# Mutating a nanobody against a NifU family Fe-S cluster assembly protein

The target is a SUF system NifU family Fe-S cluster assembly protein from Candidatus Woesearchaeota. Its site is largely helical, with acidic side chains set among leucines, a methionine and a lysine.

Target sequence: MDELYREVLLDHYKNPHNKGIILKPNIHKEDSNPLCGDMVEIFIRLKGEKIENITFEGKGCVISQTSASILTDELKGKTLKDVQNMTREDLLDLIGLQLTPTRVKCAMLPLSAIKKGIIDYEAKK

Starting nanobody: QVQLQESGGGLVQAGDSLRLSCTTSGSTSNIQYIGWFRQAPGEEREFGASINSIGNAKYADSVKGRFTISRDNAKNTVYLQMNSLKAEDTAVYYCAATSSWKRKTPEDYDYWGQGTQVTVSS

Computed backbone of the complex, before any changes:
Amino acid sequence: MDELYREVLLDHYKNPHNKGIILKPNIHKEDSNPLCGDMVEIFIRLKGEKIENITFEGKGCVISQTSASILTDELKGKTLKDVQNMTREDLLDLIGLQLTPTRVKCAMLPLSAIKKGIIDYEAKK
Amino acid sequence: QVQLQESGGGLVQAGDSLRLSCTTSGSTSNIQYIGWFRQAPGEEREFGASINSIGNAKYADSVKGRFTISRDNAKNTVYLQMNSLKAEDTAVYYCAATSSWKRKTPEDYDYWGQGTQVTVSS
């Protein structure tokens, strides 16, 4: 692991980016992993087809919080379609952590919540 | 539109090191990965390395341990440090960029530089 990248990961772990609430968001979704008690809450403001801003709140393991912090940084400016096209493998490749199979579930929770939120939003349009 | 400009290629001896640079410009805010590919005469473009905006790098097995990709976001530049060069590393090296979540094959990349020649003599 590159030393500079290690420092970036530590920053996301210690000082989560984009943690907070958006008032009157276009997309708001809460999701949880009942087996471990992790939970995440996602807020998205859209400008046209693109994510203008995205934030999260949550409780859970370090990995789910770090994943949310990295993911919310990377999704700004992306379309909702871009996000729906992101696979599990794409997310793990983006984060770059070597995770045990059980820890992969923690990493996936924020992306799963975001995708579910997008589905709900598209159904109501 | 994204523009990519490679530099740093040249003629070196086996065992030498060389650093390539790729400077990006234009509408770069949606670029997910920047990578280096190489193409030897008569062959297809081959993945070498790629890096995202937060510094997560991926390497082809053939260069892992010898090549290091890095970036300087302030200079809009991605570097490929090539150590312990071998004759089989001789190729045109291309910088490429994509907005895709995929970074494995040339088809994953939307924007390409013109290439820079690296020649490693034995």

All structures and outcomes here are computed predictions, with no experiment behind them. Residues are numbered sequentially along each chain, without an antibody scheme.

At the start, the binder's CDR1 hydrogen bonds to target Glu74 and Lys78, while CDR2 reaches target residues including Ile70, Glu74 and Leu94. CDR3 lies against target Leu75 and Met86 and pairs with Asp90 and Asp93. Each step mutates the parent sequence, meaning the best design so far, and is compared with it.

## Step 1: Asn30Met, Lys102Arg and Arg103Gln

Combining Asn30Met, Lys102Arg and Arg103Gln greatly reduces predicted binding. In the parent sequence, the backbone of CDR1 Asn30 hydrogen bonds to target Lys78, and CDR3 Lys102 and Arg103 form salt bridges with target Asp90 and Asp93, respectively. The variant cannot be placed reliably. Losing the charge at 103 is one plausible cause.

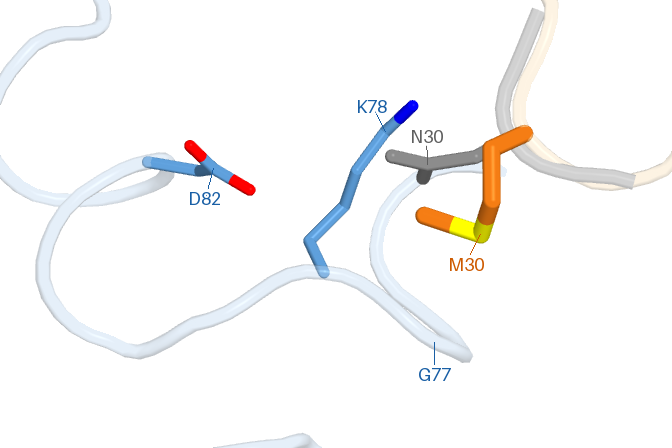
Asn30Met is shown near target Gly77, Lys78 and Asp82, with the old side chain gray, the new one orange and target residues blue. Only one of the repeated predictions is pictured each time, with dashes for its possible hydrogen bonds; the text counts only contacts that most of the models share.

## Step 2: Asn52Thr and Lys58Ser

With Asn52Thr and Lys58Ser in CDR2, predicted binding improves. Asn52 hydrogen bonds to the backbone of target Leu94, whereas Thr52 rests against target Glu74 and hydrogen bonds to it, a natural role for a hydroxyl. Lys58 only grazes target Asp93, and Ser58 makes no lasting contact.

Elsewhere, binder Lys104 gains a salt bridge to target Asp93, and binder Ile54 moves from target Val8 to Asp73 and Glu74. Binder Asn30 and Ser53 lose their hydrogen bonds. The benefit may come from this broader resettling, and both mutations are carried forward.

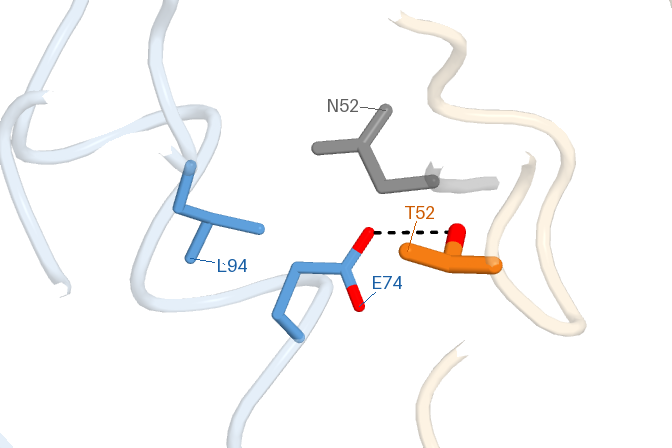
Asn52Thr appears beside target Glu74 and Leu94.

## Step 3: Ile54Asn, Asn56Arg and Trp101Tyr

Ile54Asn, Asn56Arg and Trp101Tyr leave predicted binding sharply reduced. Beforehand, Ile54 lies against target Asp73 and Glu74, and Asn56 makes only glancing contact. In CDR3, Trp101 nestles among target Leu75, Lys78, Met86 and Asp90 and hydrogen bonds to the Asp82 backbone. No dependable pose emerges, but tyrosine may be unable to reproduce the indole's bulk and bonding geometry.

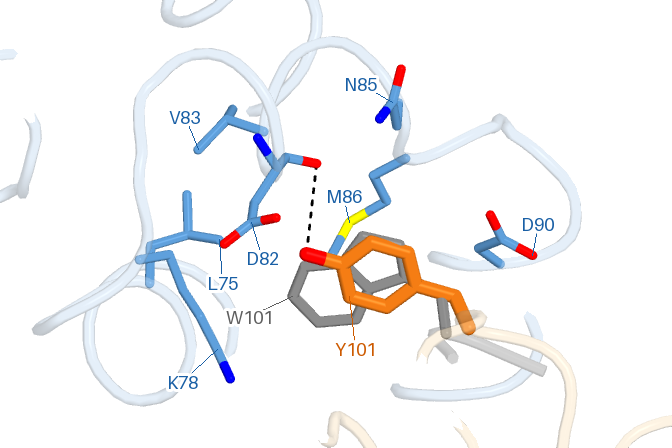
Trp101Tyr is drawn among target Leu75, Lys78, Asp82, Met86 and Asp90.

## Step 4: Trp101Tyr and Arg103Ser

Pairing Trp101Tyr with Arg103Ser strongly reduces predicted binding. The variant gives up both the indole beside target Met86 and the charge facing target Asp93, and its placement is uncertain. Either loss could be responsible.

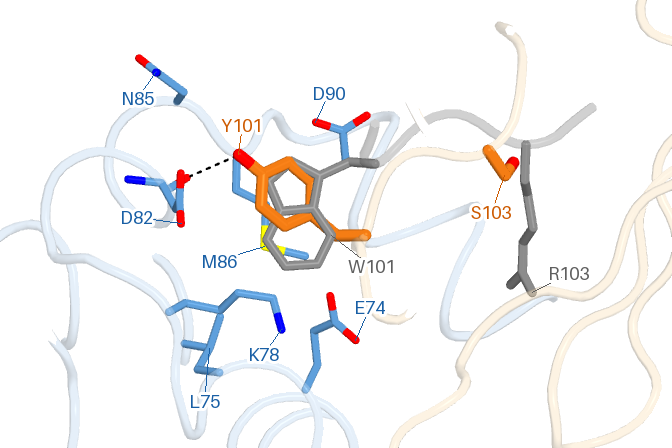
Trp101Tyr and Arg103Ser are shown with target Leu75, Asp82, Met86 and Asp90.

## Step 5: Tyr33Thr and Lys104Arg

After Tyr33Thr and Lys104Arg, predicted binding is much reduced. CDR1 Tyr33 normally leans on target Leu94, and CDR3 Lys104 pairs with target Asp93. The new contacts are unresolved. Since arginine preserves the charge, the missing aromatic ring is the likelier cause.

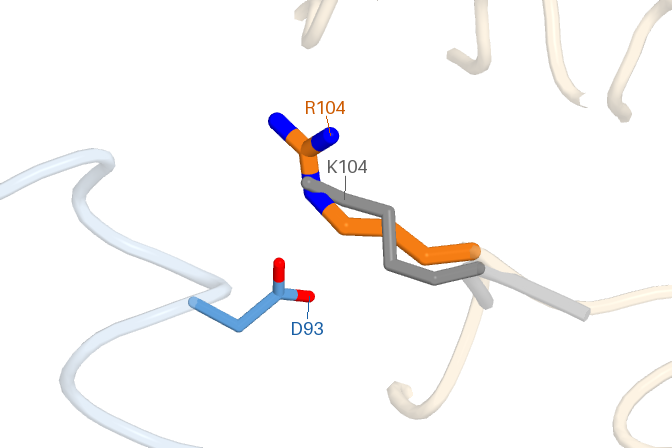
Lys104Arg is overlaid on the parent pose near target Asp93.

## Step 6: Gln32Lys and Trp101Tyr

Gln32Lys and Trp101Tyr bring a large reduction in predicted binding. In the parent sequence, CDR1 Gln32 hydrogen bonds to target Glu74 and Lys78, but the variant has no trustworthy pose to compare. Trp101Tyr is shared with steps 3 and 4, which casts suspicion on it without isolating it.

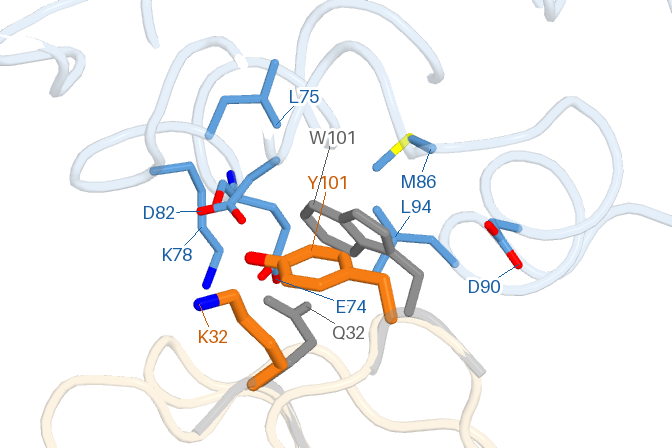
Trp101Tyr and Gln32Lys are overlaid on the parent pose by target Glu74, Lys78, Asp82 and Met86.

## Step 7: Gln32Asp and Lys104Tyr

When Gln32Asp joins Lys104Tyr, predicted binding is severely reduced. Aspartate puts a negative charge where glutamine bonds to target Glu74, and tyrosine cannot keep lysine's salt bridge to target Asp93. Both changes seem ill suited to an acidic surface, though no reliable structure confirms this.

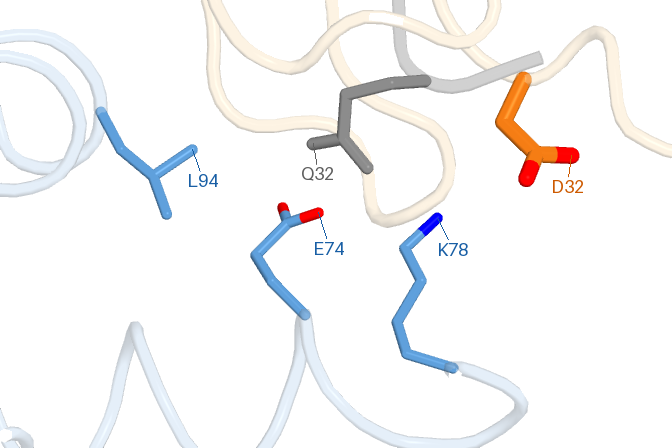
Gln32Asp is superimposed on the parent pose with target Glu74, Lys78 and Leu94.

## Step 8: Thr52Asn and Trp101Tyr

The reversion Thr52Asn, together with Trp101Tyr, greatly reduces predicted binding. It removes the threonine that engages target Glu74, while CDR3 loses the indole against target Leu75 and Met86. The variant finds no convincing pose. Because the starting design docks with Asn52, the tryptophan's loss probably matters more.

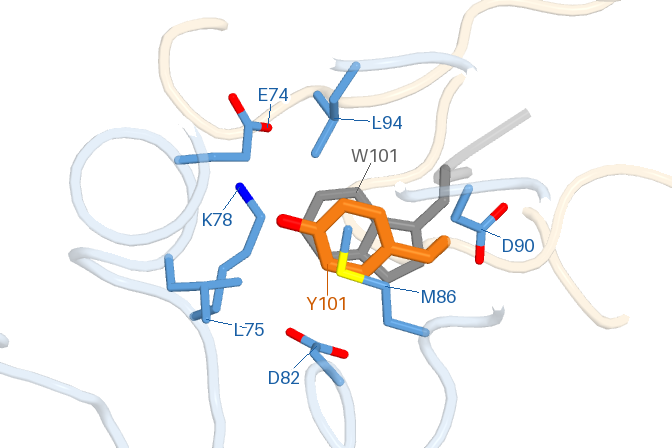
Trp101Tyr appears with target Leu75, Lys78, Asp82, Met86 and Asp90.

## Step 9: Lys102Glu and Arg103Tyr

With Lys102Glu and Arg103Tyr, predicted binding is steeply reduced. The positive partners of target Asp90 and Asp93 become an acid and a neutral ring. The resulting geometry is uncertain, but lost attraction and added repulsion are a reasonable explanation.

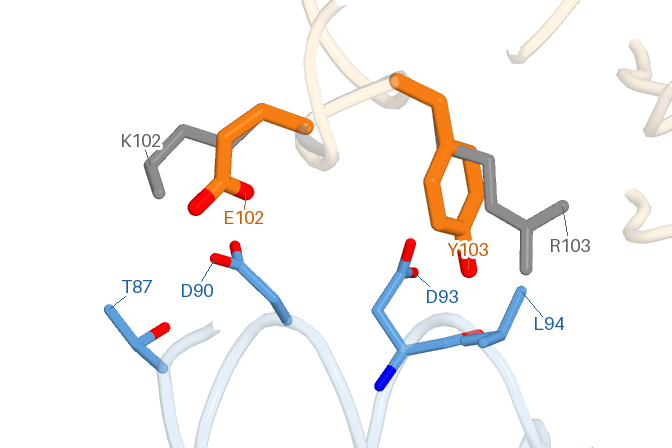
Lys102Glu and Arg103Tyr are laid onto the parent pose near target Thr87, Asp90, Asp93 and Leu94.

## Step 10: Gln32Lys, Asn56Phe and Lys104Thr

Introducing Gln32Lys, Asn56Phe and Lys104Thr reduces predicted binding by a wide margin. Gln32 gives up its amide beside target Glu74 and Lys78, the lightly engaged Asn56 becomes a nonpolar ring, and position 104 loses its charge opposite target Asp93. Without a credible pose, these effects cannot be separated.

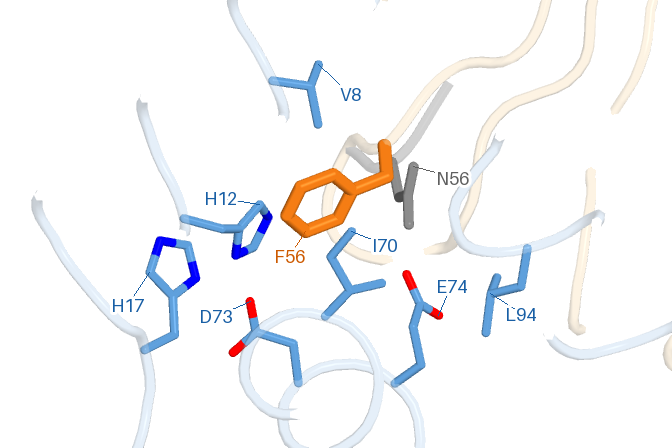
Asn56Phe is overlaid on the parent pose among target His12, His17, Ile70, Asp73 and Glu74.

## Step 11: Thr52Ile and Asn56Phe

Thr52Ile plus Asn56Phe leaves predicted binding heavily reduced. Isoleucine lacks threonine's hydroxyl for bonding to target Glu74, and phenylalanine replaces an amide that brushes target Ile70, Glu74 and Leu94. The complex is poorly defined, perhaps because purely nonpolar groups leave nearby acids without partners.

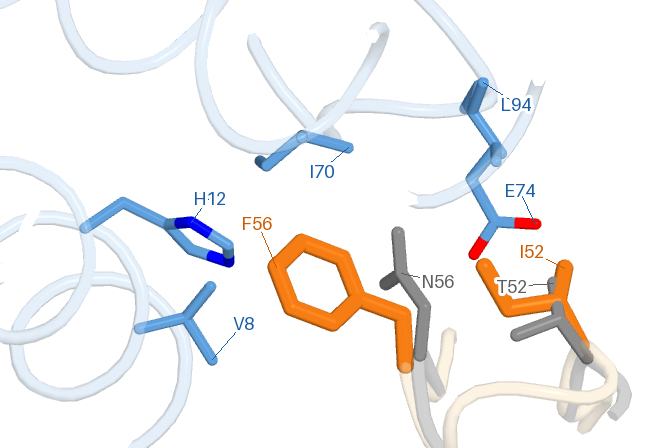
Asn56Phe and Thr52Ile are superimposed on the parent pose beside target His12, Ile70, Glu74 and Leu94.

## Step 12: Gln32Lys and Ile54Leu

Combining Gln32Lys with Ile54Leu improves predicted binding. Position 32 trades hydrogen bonds to target Glu74 and Lys78 for a salt bridge to Asp82, lying along Lys78 and Asp82. Leu54 touches target Asp73 and Glu74 just as isoleucine does, so the new charge pair is the likelier contributor. This also suggests that the accompanying mutations drive the losses in steps 6 and 10. Lys32 and Leu54 enter the parent sequence.

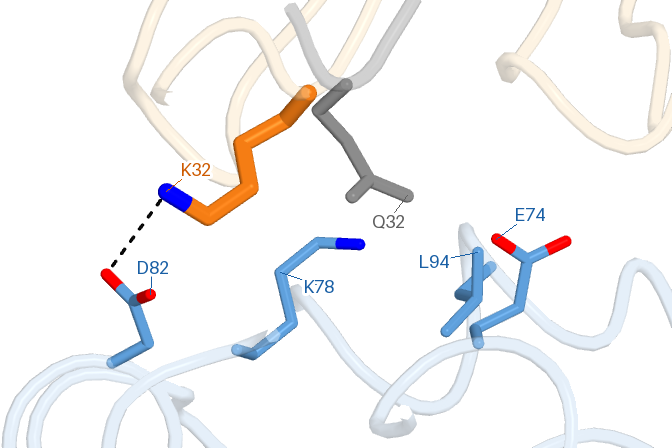
Gln32Lys is shown with target Glu74, Lys78, Asp82 and Leu94.

## Step 13: Tyr33Asp, Leu54Val and Lys104Arg

Following Tyr33Asp, Leu54Val and Lys104Arg, predicted binding is greatly reduced. An acid replaces the ring on target Leu94, the side chain facing target Asp73 and Glu74 shortens, and position 104 stays positive. The new contacts cannot be assigned, but as in step 5, removing Tyr33 is a plausible cause.

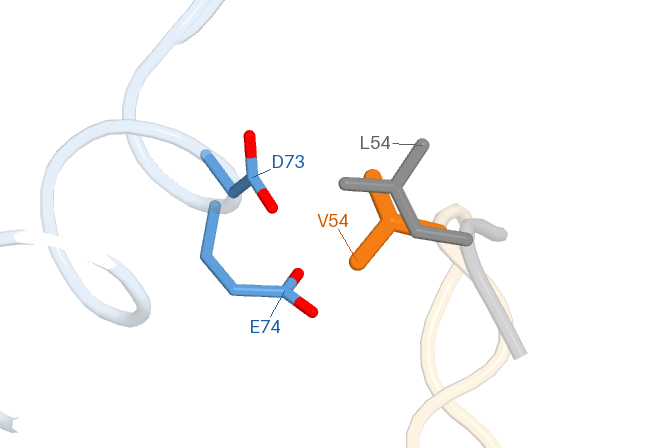
Leu54Val is laid onto the parent pose next to target Asp73 and Glu74.

## Step 14: Leu54His, Asn56Tyr and Lys104Arg

With Leu54His, Asn56Tyr and Lys104Arg, predicted binding is improved. His54 keeps leucine's packing against target Asp73 and Glu74 and adds a hydrogen bond to Glu74. Asn56, which in this parent sequence bonds to the target Leu94 backbone, gives way to a ring spanning target His12, Ile70, Asp73 and Glu74. Tyr56 also hydrogen bonds to target His17 and Asp73, which a phenylalanine side chain could not do.

Arg104 retains the salt bridge to target Asp93, while binder Trp101 loses contact with target Lys78. The richer CDR2 contacts probably explain the gain, although no mutation is tested alone. All three are kept.

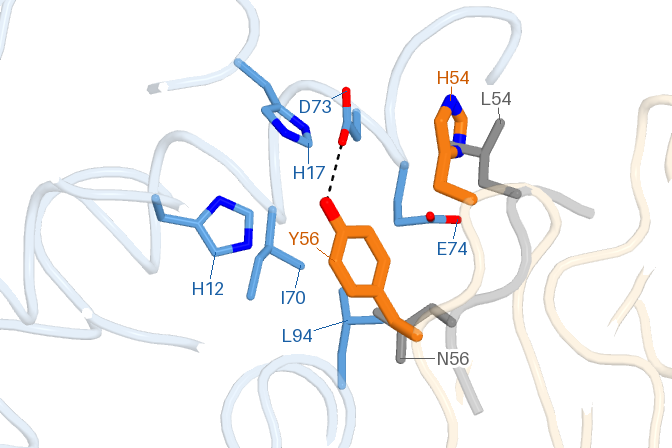
Asn56Tyr and Leu54His are drawn with target His12, His17, Ile70, Asp73 and Glu74.

## Step 15: Ser29Tyr and Trp101Gln

Ser29Tyr and Trp101Gln sharply reduce predicted binding. CDR1 Ser29 merely skims target Lys50, Gly77 and Lys78, whereas Trp101 sits against target Leu75, Met86 and Asp90. No clear pose results, possibly because glutamine cannot supply the indole's broad nonpolar face.

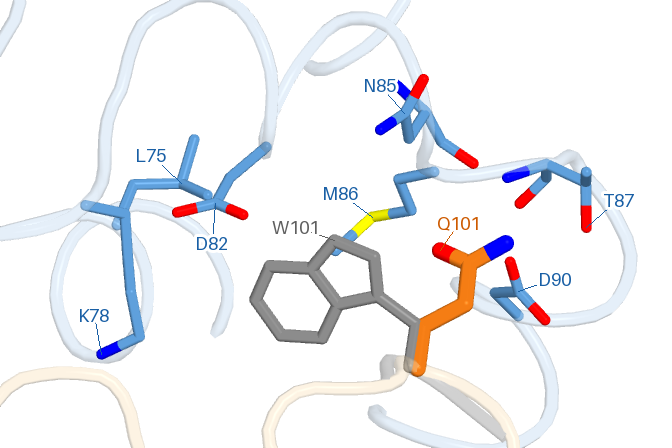
Trp101Gln is overlaid on the parent pose among target Leu75, Asp82, Met86 and Asp90.

## Step 16: His54Gly, Lys102Ser and Arg103Ser

Together, His54Gly, Lys102Ser and Arg103Ser cause a large reduction in predicted binding. Gly54 bonds to target Glu74 through its backbone but loses histidine's packing. Ser102 hardly reaches target Asp90, and Ser103 has no stable partner. The salt bridges at both positions disappear, as does the one from unchanged Arg104 to target Asp93, suggesting that this basic stretch works as a unit.

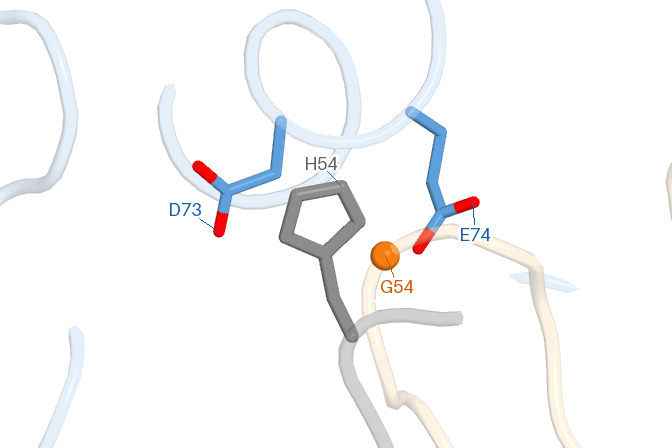
His54Gly appears beside target Asp73 and Glu74.

## Step 17: Ser29Lys and Arg103Trp

After Ser29Lys and Arg103Trp, predicted binding is strongly reduced. Ser29 is peripheral, but Arg103 holds target Asp93 through packing, a salt bridge and a hydrogen bond to its backbone. The variant's placement is unreliable, and a likely reason is that tryptophan's bulk cannot substitute for charge.

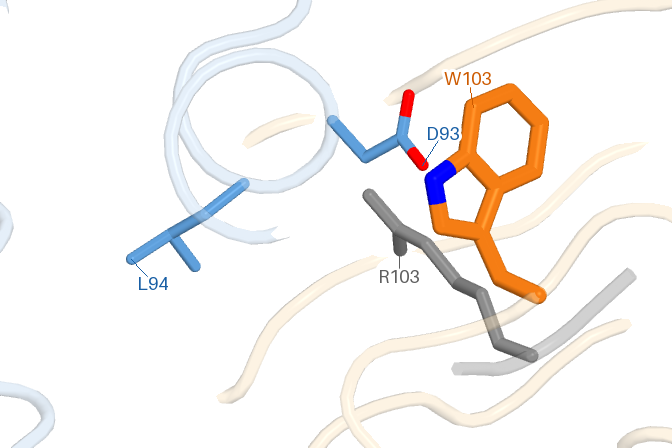
Arg103Trp is shown near target Asp93 and Leu94.

## The resulting design

The best design comes from step 14 and carries Gln32Lys, Asn52Thr, Ile54His, Asn56Tyr, Lys58Ser and Lys104Arg. Its predicted binding is greatly improved over the start, and its interface is modelled with confidence.

Final nanobody: QVQLQESGGGLVQAGDSLRLSCTTSGSTSNIKYIGWFRQAPGEEREFGASITSHGYASYADSVKGRFTISRDNAKNTVYLQMNSLKAEDTAVYYCAATSSWKRRTPEDYDYWGQGTQVTVSS

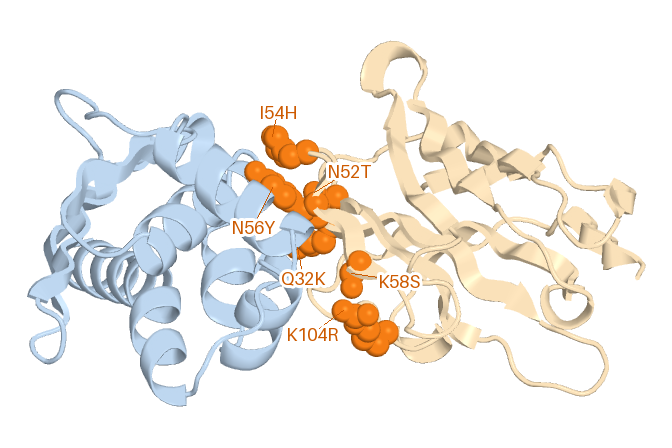
The whole final complex shows the target in pale blue, the binder in pale orange and side chains that differ from the start as orange spheres.

## What this target wants from a binder

Because mutations always come in groups here, preferences at single positions are inferences. In the binder's CDR3, the predictions favor tryptophan at 101, against target Leu75 and Met86, followed by positive side chains: Lys102 for target Asp90, and Arg103 plus arginine or lysine at 104 for target Asp93. In CDR1, they favor Lys32 reaching target Asp82 and Tyr33 covering target Leu94.

In CDR2, they favor side chains that both pack and hydrogen bond: Thr52 and His54 at target Glu74, and Tyr56 among target His12, His17, Ile70 and Asp73.

The predictions argue against replacing binder Trp101 or Tyr33, removing positive charge from 102 to 104, adding acids at 32, 33 or 102, and placing purely nonpolar side chains at 52 or 56.